Minibinder design against an archaeal muconolactone isomerase domain-containing protein

The starting design is a 63-residue helical minibinder that rests its first two helices and neighbouring loops on this archaeal target.

Target sequence: MLYLVIDRVRINFEPTDVSLAQLKMLAQTFKMYEDYKAAGKLKAAYAFADTPGGISIWDVENNEELQRILFLLPSMPFMEREVKPLTSMESVNSIVHELTEIVKSMPSKPSV

Starting design: MSRREGLLKLSEEELRKYIKQTVDLIGDDPEFIARFIEYGREYLDEESFEEFLRILREVLRER

Modelled complex:
Amino acid sequence: MLYLVIDRVRINFEPTDVSLAQLKMLAQTFKMYEDYKAAGKLKAAYAFADTPGGISIWDVENNEELQRILFLLPSMPFMEREVKPLTSMESVNSIVHELTEIVKSMPSKPSV
Amino acid sequence: MSRREGLLKLSEEELRKYIKQTVDLIGDDPEFIARFIEYGREYLDEESFEEFLRILREVLRER
Repeated sequence: MLYLVIDRVRINFEPTDVSLAQLKMLAQTFKMYEDYKAAGKLKAAYAFADTPGGISIWDVENNEELQRILFLLPSMPFMEREVKPLTSMESVNSIVHELTEIVKSMPSKPSV
Repeated sequence: MSRREGLLKLSEEELRKYIKQTVDLIGDDPEFIARFIEYGREYLDEESFEEFLRILREVLRER
């Protein structure tokens, strides 16, 4: 199953000065990201260009596996995160088609 | 904003490894440790969080 993870540095832990601890936490998290990418679990990761944070896309068995992975990342205690399960655009297109047929079968006002 | 779905259960061995690794990175800075405790509370089930606190105290005393 695919998941989007959005994370941002928590406001009380934004670096005004770059600390060695913060650099070490990020370095270790990025090292673990490389391992998860090699295992086929991390599909993509990008940083925001304008703010501290980023997104990652994960292909894992279920939400419990994802939450375990995320919990154990060294940087995550100091991030706010949001997880969104993803579906394919093909699936969305199928739903749109079904709804379109339902709406077409409904009474509508004459157009002029 | 979505928080989490369900609470995590971690073994003592998993918690000890993670806590030692994290404390090695953040040291004993009170603000970072306080956040780390709240993080454990947010995501761990009650039993695992009690173990988390116990192990964290041990690791901090050993420094």

Binder Leu8, Leu10, Tyr18, Tyr39, Tyr43 and Leu44 surround target Phe71, and binder Glu14 pairs with target Arg68. Other contacts reach the target's Met25, Phe13, Pro77 and Phe78. All structures and binding effects here are computed, not measured. Each step mutates the incumbent, the best design so far.

1. Binder phenylalanine 36 to leucine and leucine 44 to tyrosine. Phe36, in helix 2, touches target Pro77, and loop residue Leu44 touches target Phe71. Computationally, the variant binds far less well than the incumbent. It has no reliable placement, and the cause could be lost ring contact at 36 or crowding at 44.

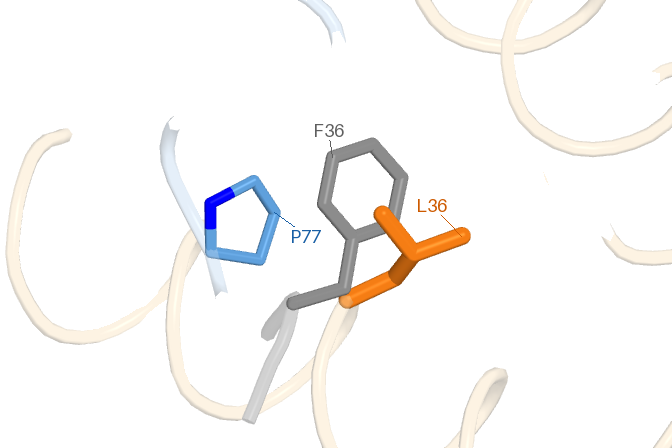
Phenylalanine 36 to leucine near target Pro77, with the old side chain gray, the new one orange and target residues blue. Here and below, any dashes link polar atoms that lie close in one sampled model; the discussion ignores those that don't recur across predictions.

2. Binder phenylalanine 32 to lysine and phenylalanine 36 to valine. In helix 2, Phe32 meets target Phe13 and Phe78, and Phe36 meets target Pro77. With these mutations, binding should strengthen, and both carry forward. Lys32 keeps target Phe78 and Val36 keeps target Pro77, while binder Tyr18 loses its hydrogen bond to the backbone of target Phe71. Neither ring seems necessary, but the contacts do not explain the gain.

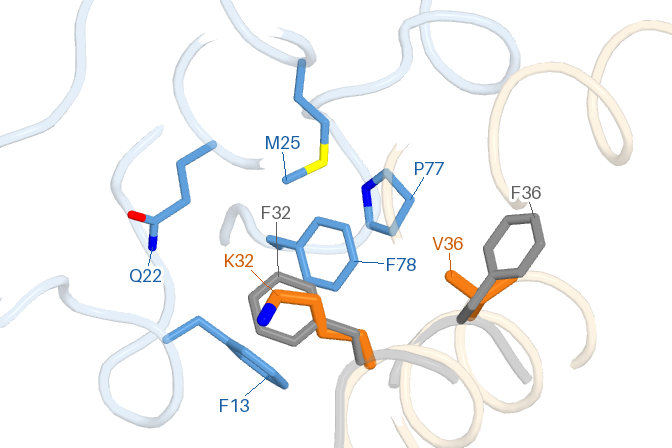
Phenylalanine 32 to lysine and phenylalanine 36 to valine near target Phe13, Pro77 and Phe78.

3. Binder tyrosine 18 to histidine and leucine 25 to phenylalanine, both in helix 1. Tyr18 lies against target Phe71 and Leu72, and Leu25 against target Lys24, Met25 and Pro74. The variant is predicted to be a much weaker binder. Its position is uncertain. Histidine offers less nonpolar surface, and phenylalanine may be too bulky.

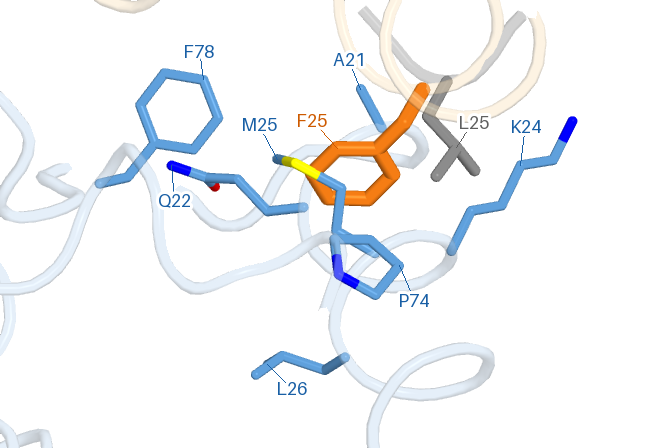
Leucine 25 to phenylalanine, overlaid on the earlier pose near target Lys24, Met25 and Pro74.

4. Binder leucine 10 to arginine and glutamate 14 to tyrosine. Loop residue Leu10 touches target Arg68 and Phe71, and Glu14 forms a salt bridge with that arginine. The model estimates sharply diminished binding, with no dependable pose. Removing a negative charge and adding a positive one probably suits target Arg68 poorly.

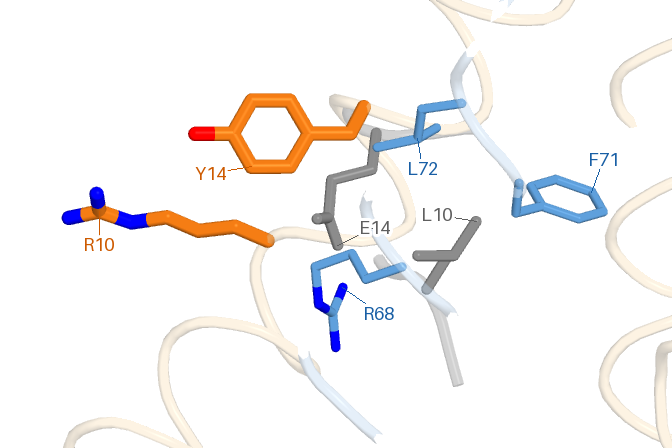
Leucine 10 to arginine and glutamate 14 to tyrosine, overlaid on the earlier pose near target Arg68 and Phe71.

5. Binder leucine 8 to asparagine and tyrosine 39 to glutamate. Loop residue Leu8 touches target Arg68 and Phe71. Tyr39, in helix 2, contacts target Phe71, Met76 and Pro77 and hydrogen-bonds to the backbone of target Leu70 and Phe71. The pair makes for a far worse predicted binder. No clear pose emerges, plausibly because polar groups now face a nonpolar patch.

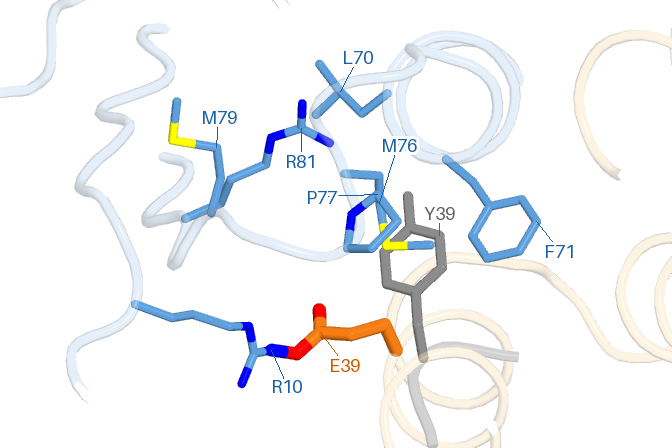
Tyrosine 39 to glutamate near target Phe71, Met76 and Pro77.

6. Binder leucine 8 to tyrosine and lysine 32 to valine. Leu8 sits against target Arg68 and Phe71, and Lys32 against target Phe78. Computationally, the variant compares very unfavorably with the incumbent. Tyr8 finds no stable contact and Val32 only grazes target Met25. Binder Tyr18 also leaves target Phe71, and binder Ile26 leaves target Phe78, suggesting a poorer fit at both ends of the site.

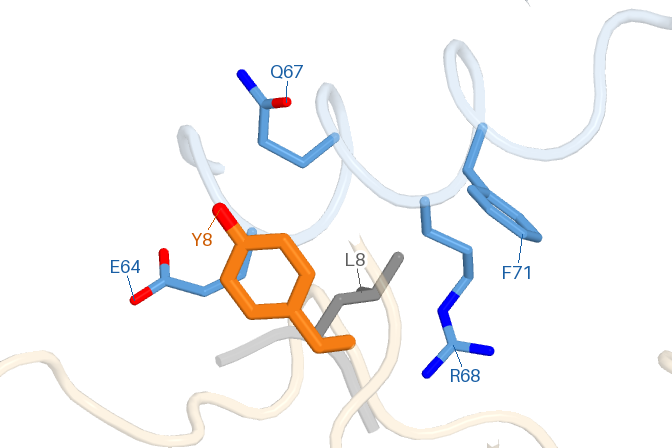
Leucine 8 to tyrosine near target Gln67, Arg68 and Phe71.

7. Binder arginine 4 to isoleucine and leucine 44 to aspartate, both in loops. Arg4 skims target Asn63 and Gln67, while Leu44 rests on target Phe71. Binding should weaken greatly, and the variant has no trustworthy pose. A charge beside the target's aromatic ring is the likelier cause, though it is not tested alone.

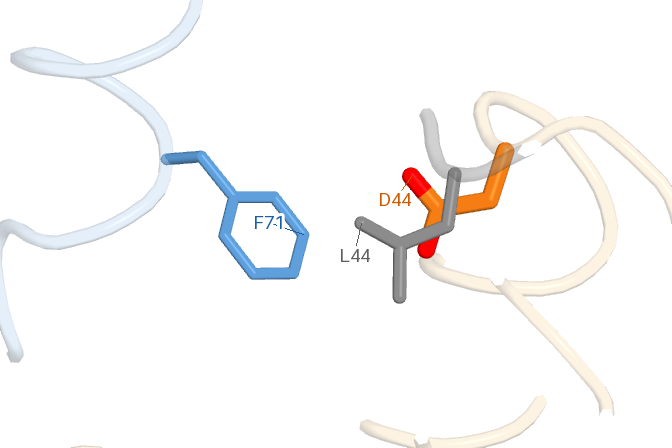
Leucine 44 to aspartate, overlaid on the earlier pose near target Phe71.

8. Binder serine 2 to lysine and tyrosine 39 to phenylalanine. Ser2 has no lasting target contact, while Tyr39 both packs and hydrogen-bonds. The variant is a weaker binder in the prediction. Lys2 stays uninvolved, and Phe39 keeps the packing but cannot bond to the backbone of target Leu70 and Phe71. The missing hydroxyl is the probable reason.

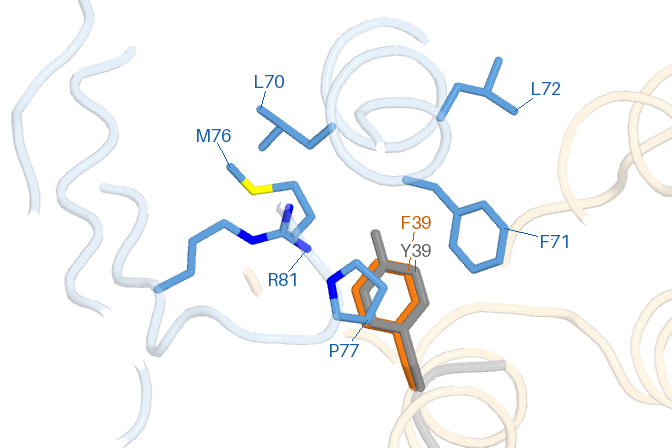
Tyrosine 39 to phenylalanine near target Leu70, Phe71, Met76 and Pro77.

9. Binder glutamine 21 to methionine and leucine 25 to isoleucine, in helix 1. Gln21 only brushes target Gln28, Met32, Leu72 and Pro74, and Leu25 touches target Lys24, Met25 and Pro74. The model estimates boosted binding, and this variant becomes the incumbent. Met21 settles against target Gln28 and Pro74, Ile25 adds target Gln28, and binder Asp24 gains a backbone hydrogen bond with target Lys24. Closer nonpolar packing likely helps.

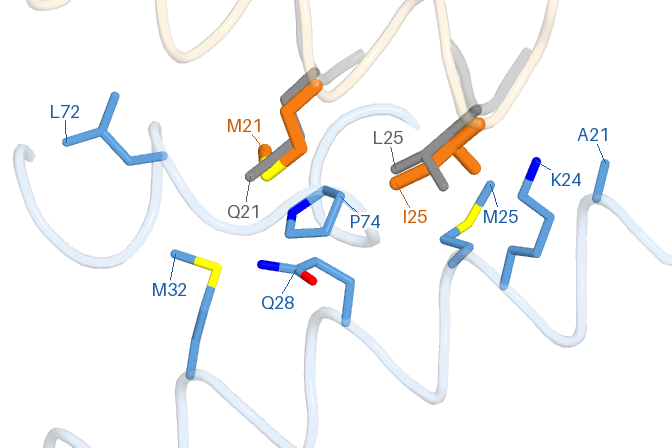
Glutamine 21 to methionine and leucine 25 to isoleucine near target Met25, Gln28 and Pro74.

10. Binder threonine 22 to methionine and isoleucine 26 to phenylalanine, in helix 1. Thr22 makes no consistent target contact, and Ile26 touches target Phe78. The pair makes for a better predicted binder, and both are kept. Met22 reaches target Pro74, and Phe26 spans target Ala21, Met25 and Phe78. Binder Arg35 gains packing against target Pro77 as binder Val36 loses it. The larger side chains appear to fill spare hydrophobic space.

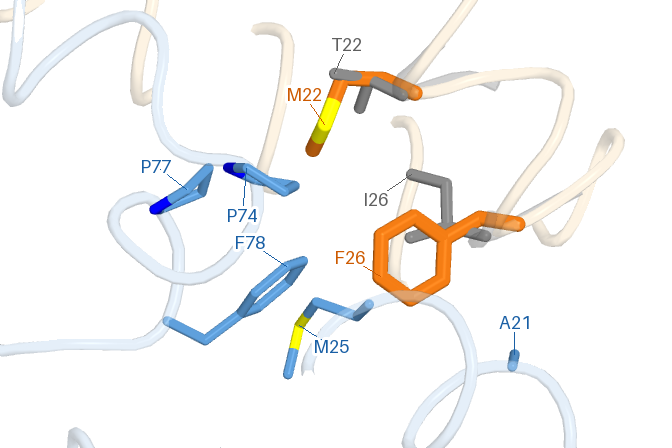
Threonine 22 to methionine and isoleucine 26 to phenylalanine near target Ala21, Met25, Pro74 and Phe78.

11. Binder glutamate 14 to proline and tyrosine 18 to alanine. Glu14 pairs with target Arg68, and Tyr18 covers target Phe71 and Leu72. Computationally, the variant binds far worse than the incumbent, with no settled placement. The salt bridge and ring are both gone, and proline may distort helix 1.

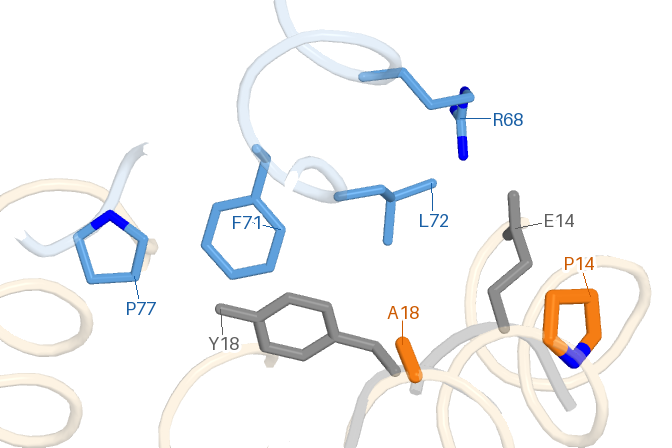
Glutamate 14 to proline and tyrosine 18 to alanine, overlaid on the earlier pose near target Arg68, Phe71 and Leu72.

12. Binder leucine 8 to proline and tyrosine 43 to histidine. Leu8 touches target Gln67, Arg68 and Phe71, and Tyr43, in helix 2, touches target Phe71 and Arg81. Binding should fall steeply, and the pose is unreliable. Both replacements are smaller and probably cover target Phe71 less well.

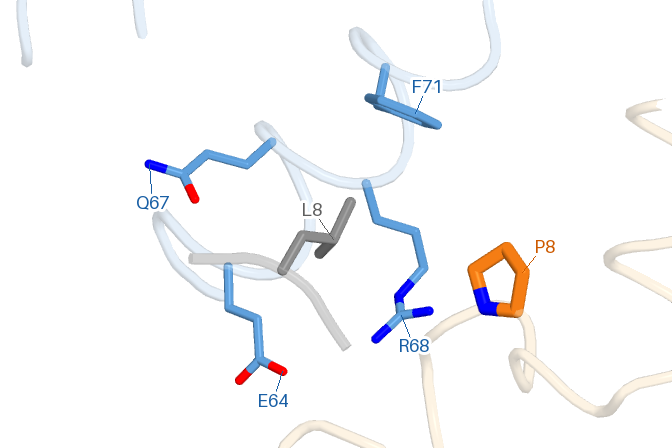
Leucine 8 to proline, overlaid on the earlier pose near target Gln67, Arg68 and Phe71.

13. Binder tyrosine 18 to arginine and phenylalanine 26 to glutamate. Tyr18 meets target Phe71 and Leu72, and Phe26 meets target Ala21, Met25 and Phe78. The variant is expected to be a much weaker binder. It finds no convincing pose, likely because burying charges against these hydrophobic patches is costly.

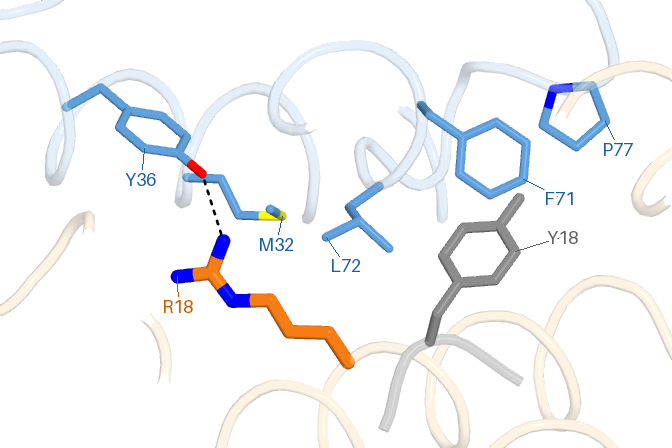
Tyrosine 18 to arginine near target Phe71 and Leu72.

14. Binder glutamate 31 to alanine and phenylalanine 52 to valine. Glu31, in helix 2, leans on target Phe13, and Phe52, in helix 3, grazes target Phe71. The model estimates little change in binding, so the incumbent stays. Neither new residue holds a target contact, and binder Tyr39 loses its bond to target Leu70. Both mutated positions seem peripheral.

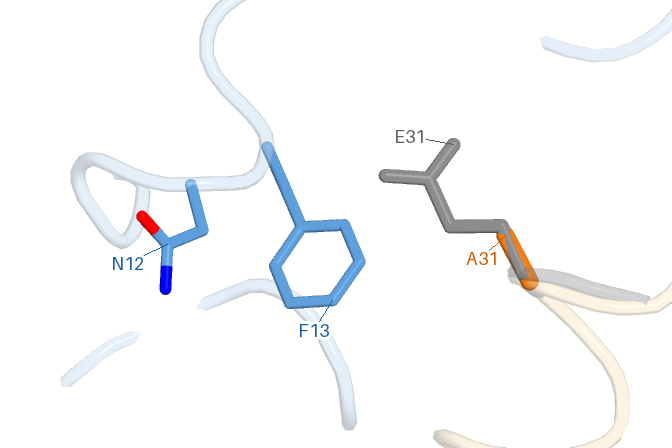
Glutamate 31 to alanine near target Asn12 and Phe13.

15. Binder phenylalanine 26 to tryptophan and tyrosine 39 to methionine. Phe26 touches target Ala21, Met25 and Phe78, while Tyr39 packs around target Phe71 and bonds to the nearby backbone. The pair makes for a worse predicted binder. Trp26 adds target Gln22, and neighbouring contacts shift. Met39 keeps the packing without the hydrogen bonds, which, as in step 8, points to the hydroxyl, although Trp26 may contribute.

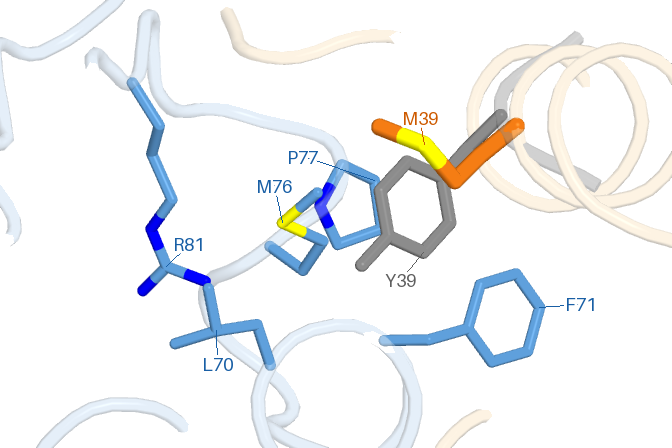
Tyrosine 39 to methionine near target Leu70, Phe71, Met76 and Pro77.

16. Binder leucine 8 to glutamate and glutamate 31 to isoleucine. Leu8 touches target Gln67, Arg68 and Phe71, and Glu31 touches target Phe13. Computationally, the variant binds much less well than the incumbent. Glu8 forms a salt bridge with target Arg68, but binder Lys9 loses its backbone hydrogen bond there, and binder Leu7 takes over target Gln67 and Phe71. Ile31 hardly reaches target Phe13. The new charge pair apparently cannot replace leucine's fit.

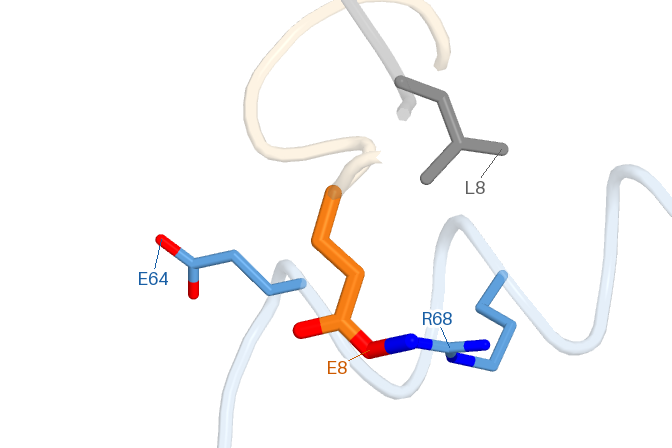
Leucine 8 to glutamate near target Glu64 and Arg68, with the old binder overlaid on the new pose.

The best design comes from step 10 and carries Met21, Met22, Ile25, Phe26, Lys32 and Val36. It is predicted to bind far better than the start, with a confidently modelled interface.

Final design: MSRREGLLKLSEEELRKYIKMMVDIFGDDPEKIARVIEYGREYLDEESFEEFLRILREVLRER

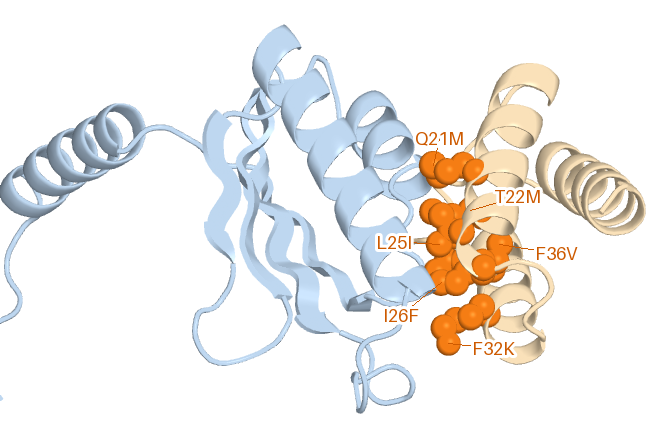
The final complex, with the target pale blue, the binder pale orange and side chains changed from the start as orange spheres.

Mutations come in pairs, so single-position preferences are inferences. The predictions favor enclosing target Phe71 with binder leucines at 8, 10 and 44 and tyrosines at 18, 39 and 43, with the Tyr39 hydroxyl bonded to the target backbone. They also favor binder Glu14 opposite target Arg68. Along target Ala21, Met25, Pro74 and Phe78, they favor nonpolar packing from binder methionines at 21 and 22, isoleucine at 25 and phenylalanine at 26. Binder positions 32 and 36 need no ring, and 31 and 52 tolerate smaller residues. What they disfavor is charge against the hydrophobic patches, a positive residue beside target Arg68, and smaller or bulkier replacements for the main side chains around target Phe71.